# Editing an antibody Fv against a Methylobacterium DUF6894 protein

The starting design was an antibody Fv modelled across the helix, strands and loops of a DUF6894 domain-containing protein from Methylobacterium. All structures and binding changes here came from computation, not laboratory measurement.

Target: MAERYYFRLSSDGETIEDEVGVLAASIAQAEAEALVLIEEFRRAGDLPDAGEGWRMEIHDGAGTVLRTLQLS

Starting design: VH: QVQLKQSGPGLVQPGGSLSITCTVSGFSLTKFSIHWVRQSPGKGLEWLGVIRYNGKTLYNTPFTSRLSINKDNSKSQVFFKMNSLQSNDTAIYYCARFSISSFGAFLYWGQGTLVTVSA VL: DIQMTQSPVILSVSPGERVSFSCRASQSVSISLHWYQQRTNGSPRLLIKYASTLASGIPSRFSGSGSGTDFTLSINSVESEDIADYYCQQSYEYPYTFGAGTKLELK

Computed backbone of the complex, before any changes:
Amino acid sequence: MAERYYFRLSSDGETIEDEVGVLAASIAQAEAEALVLIEEFRRAGDLPDAGEGWRMEIHDGAGTVLRTLQLS
Amino acid sequence: QVQLKQSGPGLVQPGGSLSITCTVSGFSLTKFSIHWVRQSPGKGLEWLGVIRYNGKTLYNTPFTSRLSINKDNSKSQVFFKMNSLQSNDTAIYYCARFSISSFGAFLYWGQGTLVTVSA
Amino acid sequence: DIQMTQSPVILSVSPGERVSFSCRASQSVSISLHWYQQRTNGSPRLLIKYASTLASGIPSRFSGSGSGTDFTLSINSVESEDIADYYCQQSYEYPYTFGAGTKLELK
């Protein structure tokens, strides 16, 4: 059954929330979609400065963090 | 309730300047970049440039000499200015934003500002 | 710059028919290809992101497929509210570029 997953960007004291999320059949599918987004961020040069330790956290609708992916 | 609201339509003389204000609500300009796209009869939809969350800009090459995008984070306003307009600059001008999960895809659009360059 | 070519220029259909819109990129854009609907006097509306992912709130009759250079948007049963112009856009590299659009109209 598909669920909605959200991709939060996080660093020290900073978060950028994903208000839309993606509908995915599993956390594995959501993670695959997140990896595509990370590559898109990198190509655009729109990532926060690489040395700032930004991460993408994948959470469910209840706010539970299910995966953490490094951006750099 | 992300919203992008643009200042109203404009009439510009050839050689004149265009200024549009995009006022945003429901998010912070310190966290999201604002892109500009125009739609004209001759060239359709064209990406013009971006002002990034950190204030840095990137302009599409044909516009680098005459386009300036600035913002005031505290007023939630982005300012689009283009100089030396000619008749083929007649278009609807839009501000637009991605979401994190829709990066590269314009999920949110302003209502558009019709700009007419008179003869 | 990556050129996006859409075909046909106009699609004329009856309600309930299946339609497909074509978008071709001048070089590979991987899956960084998005589709928009634009109704008369409206702003563009995101339909499909990353070639095949339905945007939030978009009816399931819309679908997208493709990768690399050849992409397709489909409506499996056209409704009257689908009458609009449809555009593809690549985000693989700056400058972002759009196709010239396909107009969907009723017979």

Numbering is sequential along each chain; binder residues carry VH or VL, and all others are the target's. In CDR-H3, VH Ile100 lay against Phe7, Leu9 and Phe41, while VH Phe103 covered the helix end. VH Arg52 and VH Arg97 formed salt bridges with Asp46 and Glu19, and VL lined the helix from Leu37 to Ala44. Each mutant was built on, and compared with, the best design so far, the incumbent.

## VH Leu107 to Ala

VH Leu107, in CDR-H3, only grazed Val20. Predicted affinity after shortening it stood far below the incumbent's. The mutant had no reliable pose, which so slight a contact did not explain.

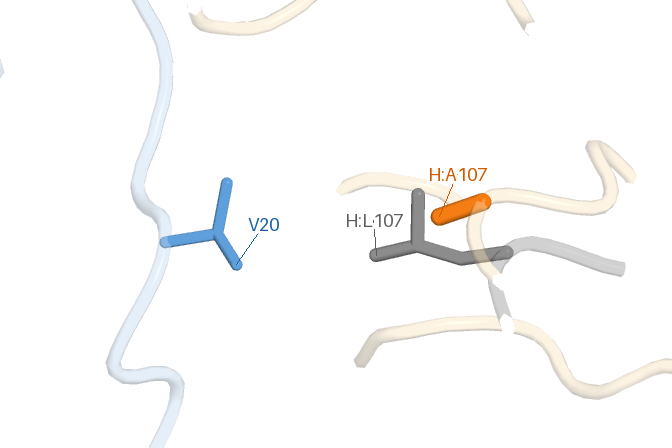
VH Leu107 to Ala near Val20, with the old side chain gray, the new one orange and the target blue. Throughout, dashed lines are the polar contacts of just the one model drawn; only those that persist from model to model count as bonds in the text.

## VH Ile100 to Val

VH Ile100 touched Phe7, Leu9, Ile16, Asp18 and Phe41. Swapping in valine was predicted to give a stronger binder, which became the incumbent. Only the Ile16 contact disappeared. Valine preserved the branched, nonpolar character suited to this patch, though the contacts did not explain the gain.

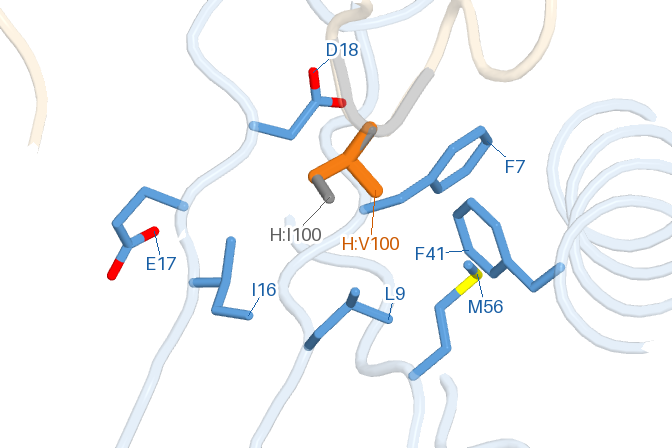
VH Ile100 to Val beside Phe7, Leu9, Ile16 and Phe41.

## VH Val100 to Trp and VL Ser56 to Tyr

VH Val100 met Phe7, Leu9, Asp18 and Phe41; VL Ser56, in CDR-L2, brushed Val20. The model rated the mutant a much poorer binder. The tryptophan reached Ile16 but lost Phe7 and Asp18, the tyrosine met Arg4, and VH Tyr108 no longer lay against Glu19. Either bulky ring may have disturbed the fit.

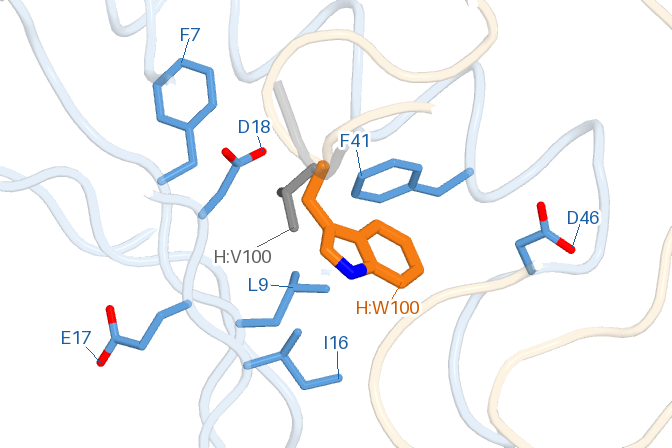
VH Val100 to Trp near Phe7, Leu9, Ile16 and Phe41.

## VH Val100 to Ile and VL Tyr96 to His

VH Val100 occupied the nonpolar patch, and VL Tyr96, in CDR-L3, skimmed Ala44. This mutant behaved as a weaker binder in the model. Isoleucine regained Ile16, while histidine made no lasting contact. Undoing the earlier valine gain could account for the decline, leaving histidine's share uncertain.

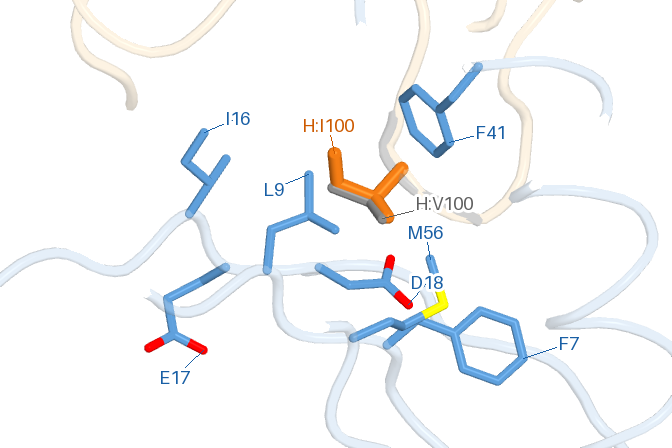
VH Val100 to Ile among Phe7, Leu9, Ile16 and Phe41.

## VH Leu58 to Glu and VL Thr53 to Asn

Neither VH Leu58 (CDR-H2) nor VL Thr53 (CDR-L2) consistently touched the target. The predicted effect on binding was an improvement, and both edits were kept. The asparagine hydrogen-bonded to Glu33, VL Lys49 gained a bond to the Gly21 backbone, and the glutamate made no steady contact. The new bonds plausibly helped, but neither edit was tested alone.

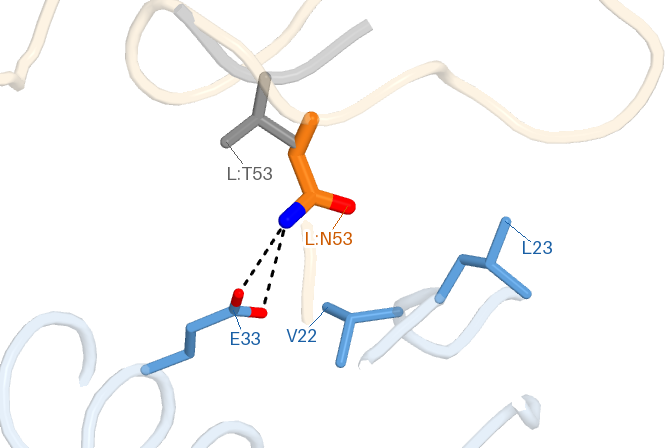
VL Thr53 to Asn near Val22, Leu23 and Glu33.

## VH Lys31 to Arg and VH Leu107 to Ala

VH Lys31, in CDR-H1, bonded to the Thr15 backbone and touched Ile16; VH Leu107 rested on Val20. The prediction flagged a large affinity loss. Arginine traded the Thr15 bond for a Glu14 salt bridge and reached Pro48 and Trp54, while alanine only skimmed Val20. VL lost its Val36 contacts and a bond to Arg43, suggesting that gains at one edge came at the other's expense.

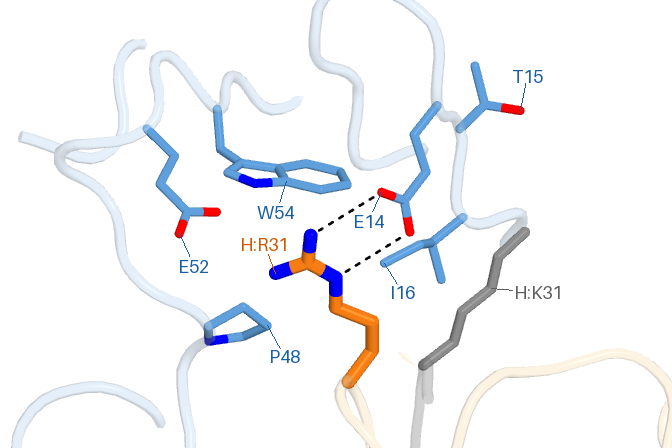
VH Lys31 to Arg near Glu14, Thr15, Ile16, Pro48 and Trp54.

## VH Val100 to Ile and VH Phe103 to Gln

VH Val100 sat by Phe7 and Leu9, while VH Phe103 covered Glu40, Phe41, Ala44 and Asp46. Computed affinity fell far below the incumbent's. Isoleucine again reached Ile16; glutamine bonded to Asp46 but lost Ala44, and a VH Ser101 backbone bond to Asp18 vanished. A flexible amide was probably a poor substitute for a broad ring, although isoleucine may have contributed.

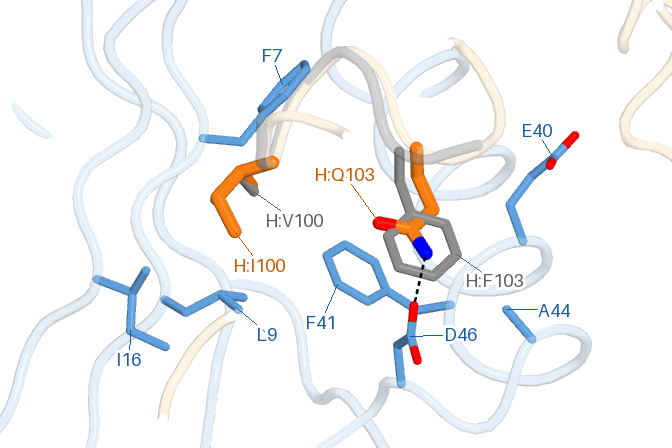
VH Val100 to Ile and VH Phe103 to Gln near Phe7, Leu9, Phe41, Ala44 and Asp46.

## VH Tyr108 to Leu

VH Tyr108, in CDR-H3, lay against Glu19 and hydrogen-bonded to it. Swapping in leucine was expected to leave a far weaker binder. Both contacts disappeared, suggesting that this loop glutamate needed the tyrosine's reach and hydroxyl.

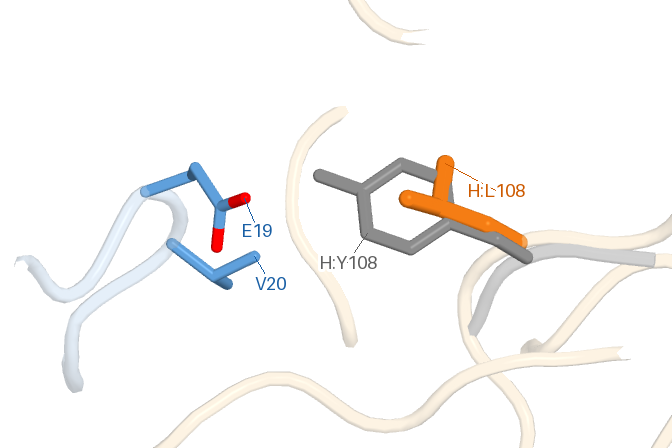
VH Tyr108 to Leu beside Glu19 and Val20.

## VH Ser33 to Tyr and VH Gly104 to Lys

VH Ser33 (CDR-H1) grazed Asp46, and VH Gly104 (CDR-H3) grazed Glu40. The model judged the mutant a poorer binder. Tyrosine bonded to the Asp46 backbone, and lysine paired with Glu40 but approached the positive Arg43. Bonds from VH Arg52 to Ala44 and VL Ser91 to Glu40 were lost, so crowding and repulsion may have outweighed the additions.

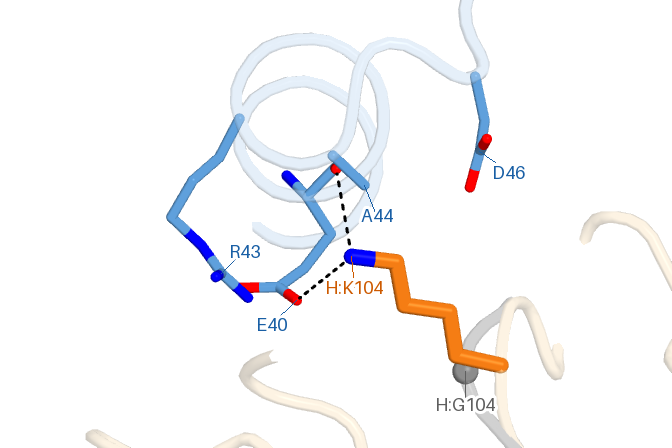
VH Gly104 to Lys near Glu40 and Arg43.

## VH Ser33 to Asn and VH Phe103 to Tyr

VH Ser33 hardly reached Asp46, while VH Phe103 lay over the helix end beside it. This mutant behaved as an improved binder in the model and became the incumbent. Both new side chains hydrogen-bonded to Asp46, and tyrosine retained every ring contact. Supplying donors to the carboxylate without sacrificing packing probably helped, though the credit could not be divided.

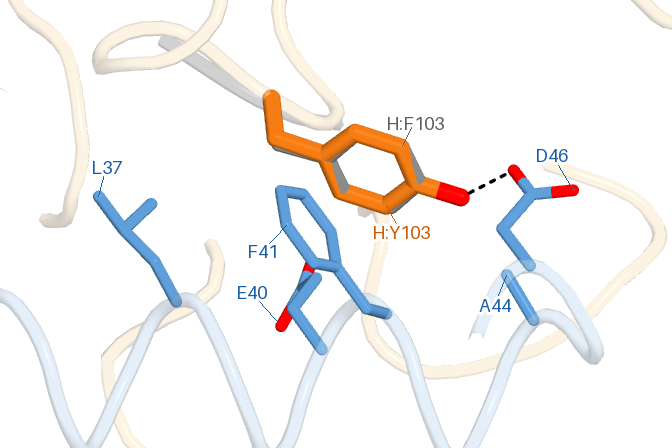
VH Phe103 to Tyr against Glu40, Phe41, Ala44 and Asp46.

## VL Ala55 to Ser

VL Ala55, in CDR-L2, had no regular target contact. The computed effect on binding was about neutral, so the incumbent stayed. Serine merely brushed Val20, apparently too little to matter.

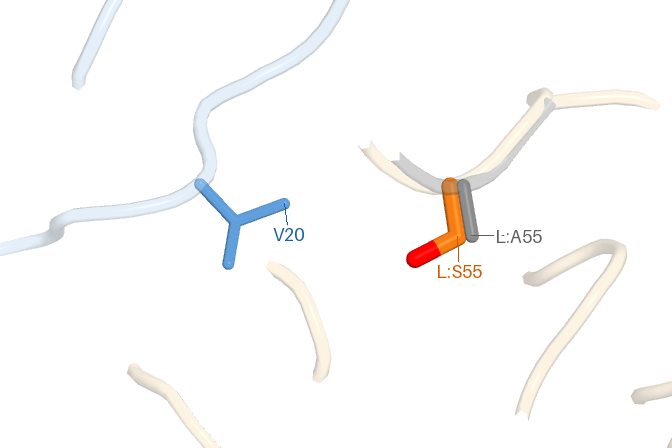
VL Ala55 to Ser near Val20.

## VH Tyr103 to Phe and VL Tyr92 to Glu

VH Tyr103 bonded to Asp46, while VL Tyr92, in CDR-L3, lay against Arg43 and bonded to it through its own backbone. The prediction pointed to a large affinity loss. Phenylalanine kept the packing but lost the Asp46 bond, and glutamate replaced both Arg43 contacts with a salt bridge. That charge pair apparently could not repay the combined losses.

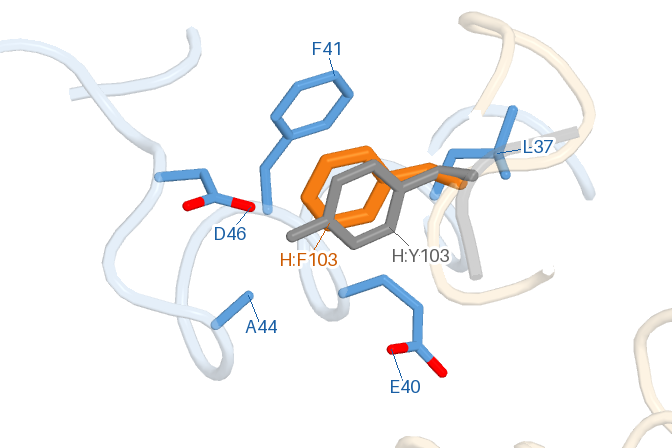
VH Tyr103 to Phe beside Glu40, Phe41, Ala44 and Asp46.

## VH Tyr103 to Ile and VL Tyr92 to Phe

VH Tyr103 spanned Glu40 to Asp46, and VL Tyr92 held Arg43. Predicted affinity stood below the incumbent's. Isoleucine reached only Glu40 and Phe41, while phenylalanine still touched Arg43 but without the backbone bond. VH Ser101 also lost bonds to Asp18 and Gly21, so reduced coverage and a loosened loop were plausible causes.

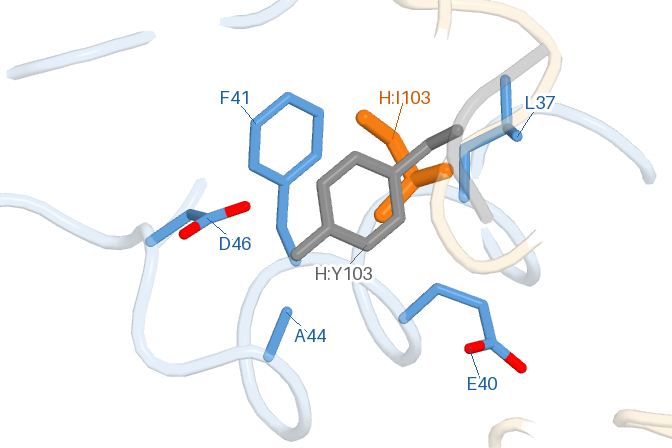
VH Tyr103 to Ile near Glu40, Phe41, Ala44 and Asp46.

## VH Val100 to Ile and VH Leu107 to Ala

In this incumbent, VH Val100 touched Phe7, Leu9 and Asp18 but not Phe41, and VH Leu107 rested on Val20. Swapping in both residues gave a stronger predicted binder, the new incumbent. Isoleucine recovered Phe41, alanine left Val20, and VL Tyr94 bonded to the Ala44 backbone, although three hydrogen bonds elsewhere disappeared. Both edits had appeared in losing mutants, so their value probably depended on each other or on the changed surroundings.

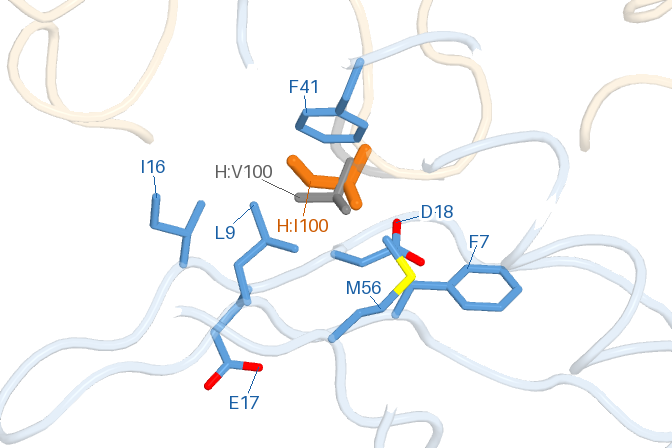
VH Val100 to Ile near Phe7, Leu9, Asp18 and Phe41.

## VH Ile100 to Asp and VL Tyr92 to Phe

VH Ile100 filled the nonpolar patch, and VL Tyr92 leaned on Arg43. The model rated this mutant a far poorer binder. The pose changed, and neither new residue kept a steady contact. A carboxylate would be unwelcome among nonpolar side chains and beside Asp18, making aspartate the likelier cause of the shift.

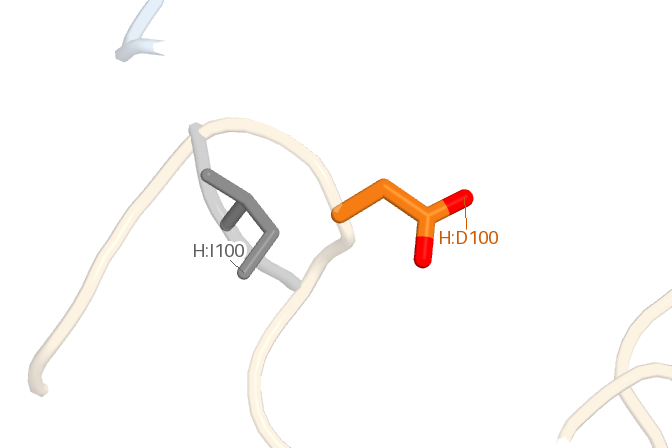
VH Ile100 to Asp, with the old binder overlaid on the new pose and no target residue close enough to draw.

## VH Tyr103 to Phe and VL Tyr92 to Phe

VH Tyr103 covered the helix end and bonded to Asp46; VL Tyr92 touched Arg43. Without their hydroxyls, the mutant was modelled as a severely compromised binder. The Asp46 bond and Arg43 contact disappeared, and VL lost Val36 despite gaining bonds elsewhere. Either hydroxyl, or both, may have steadied the grip on the helix.

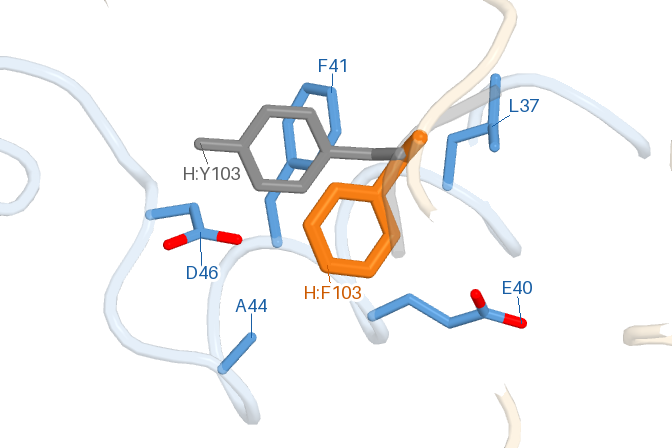
VH Tyr103 to Phe near Glu40, Phe41, Ala44 and Asp46.

## What the target wanted from a binder

The best design overall was the incumbent made by VH Val100 to Ile with VH Leu107 to Ala. It had a confidently modelled interface and far better predicted binding than the start, differing from it by VH Asn33, VH Glu58, VH Tyr103, VH Ala107 and VL Asn53.

Final design: VH: QVQLKQSGPGLVQPGGSLSITCTVSGFSLTKFNIHWVRQSPGKGLEWLGVIRYNGKTEYNTPFTSRLSINKDNSKSQVFFKMNSLQSNDTAIYYCARFSISSYGAFAYWGQGTLVTVSA VL: DIQMTQSPVILSVSPGERVSFSCRASQSVSISLHWYQQRTNGSPRLLIKYASNLASGIPSRFSGSGSGTDFTLSINSVESEDIADYYCQQSYEYPYTFGAGTKLELK

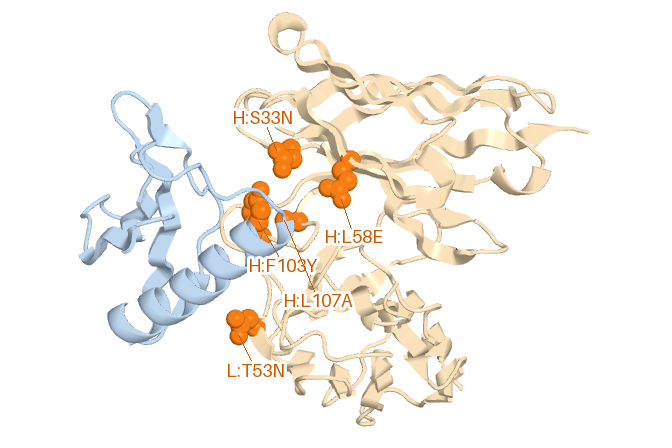
The final complex, with the target pale blue, the binder pale orange and side chains differing from the start as orange spheres.

The predictions favored a branched, nonpolar residue at VH position 100 against Phe7, Leu9 and Phe41, with valine or isoleucine preferred according to context. Around that core, they favored hydrogen-bond donors facing the target's acids: VH Tyr108 beside VH Arg97 at Glu19, and VH Asn33 with VH Tyr103 beside VH Arg52 at Asp46. Along the helix, the best designs retained VL Tyr92 against Arg43, with VL Ser32 and VL Ser91 bonding to Glu40.

Mutants fared worse in the model when they put charge or great bulk at VH position 100, removed the ring at VH position 103 or 108, or bought new salt bridges at the cost of existing contacts. Most of those edits came in pairs, so the evidence for any single one remained tentative.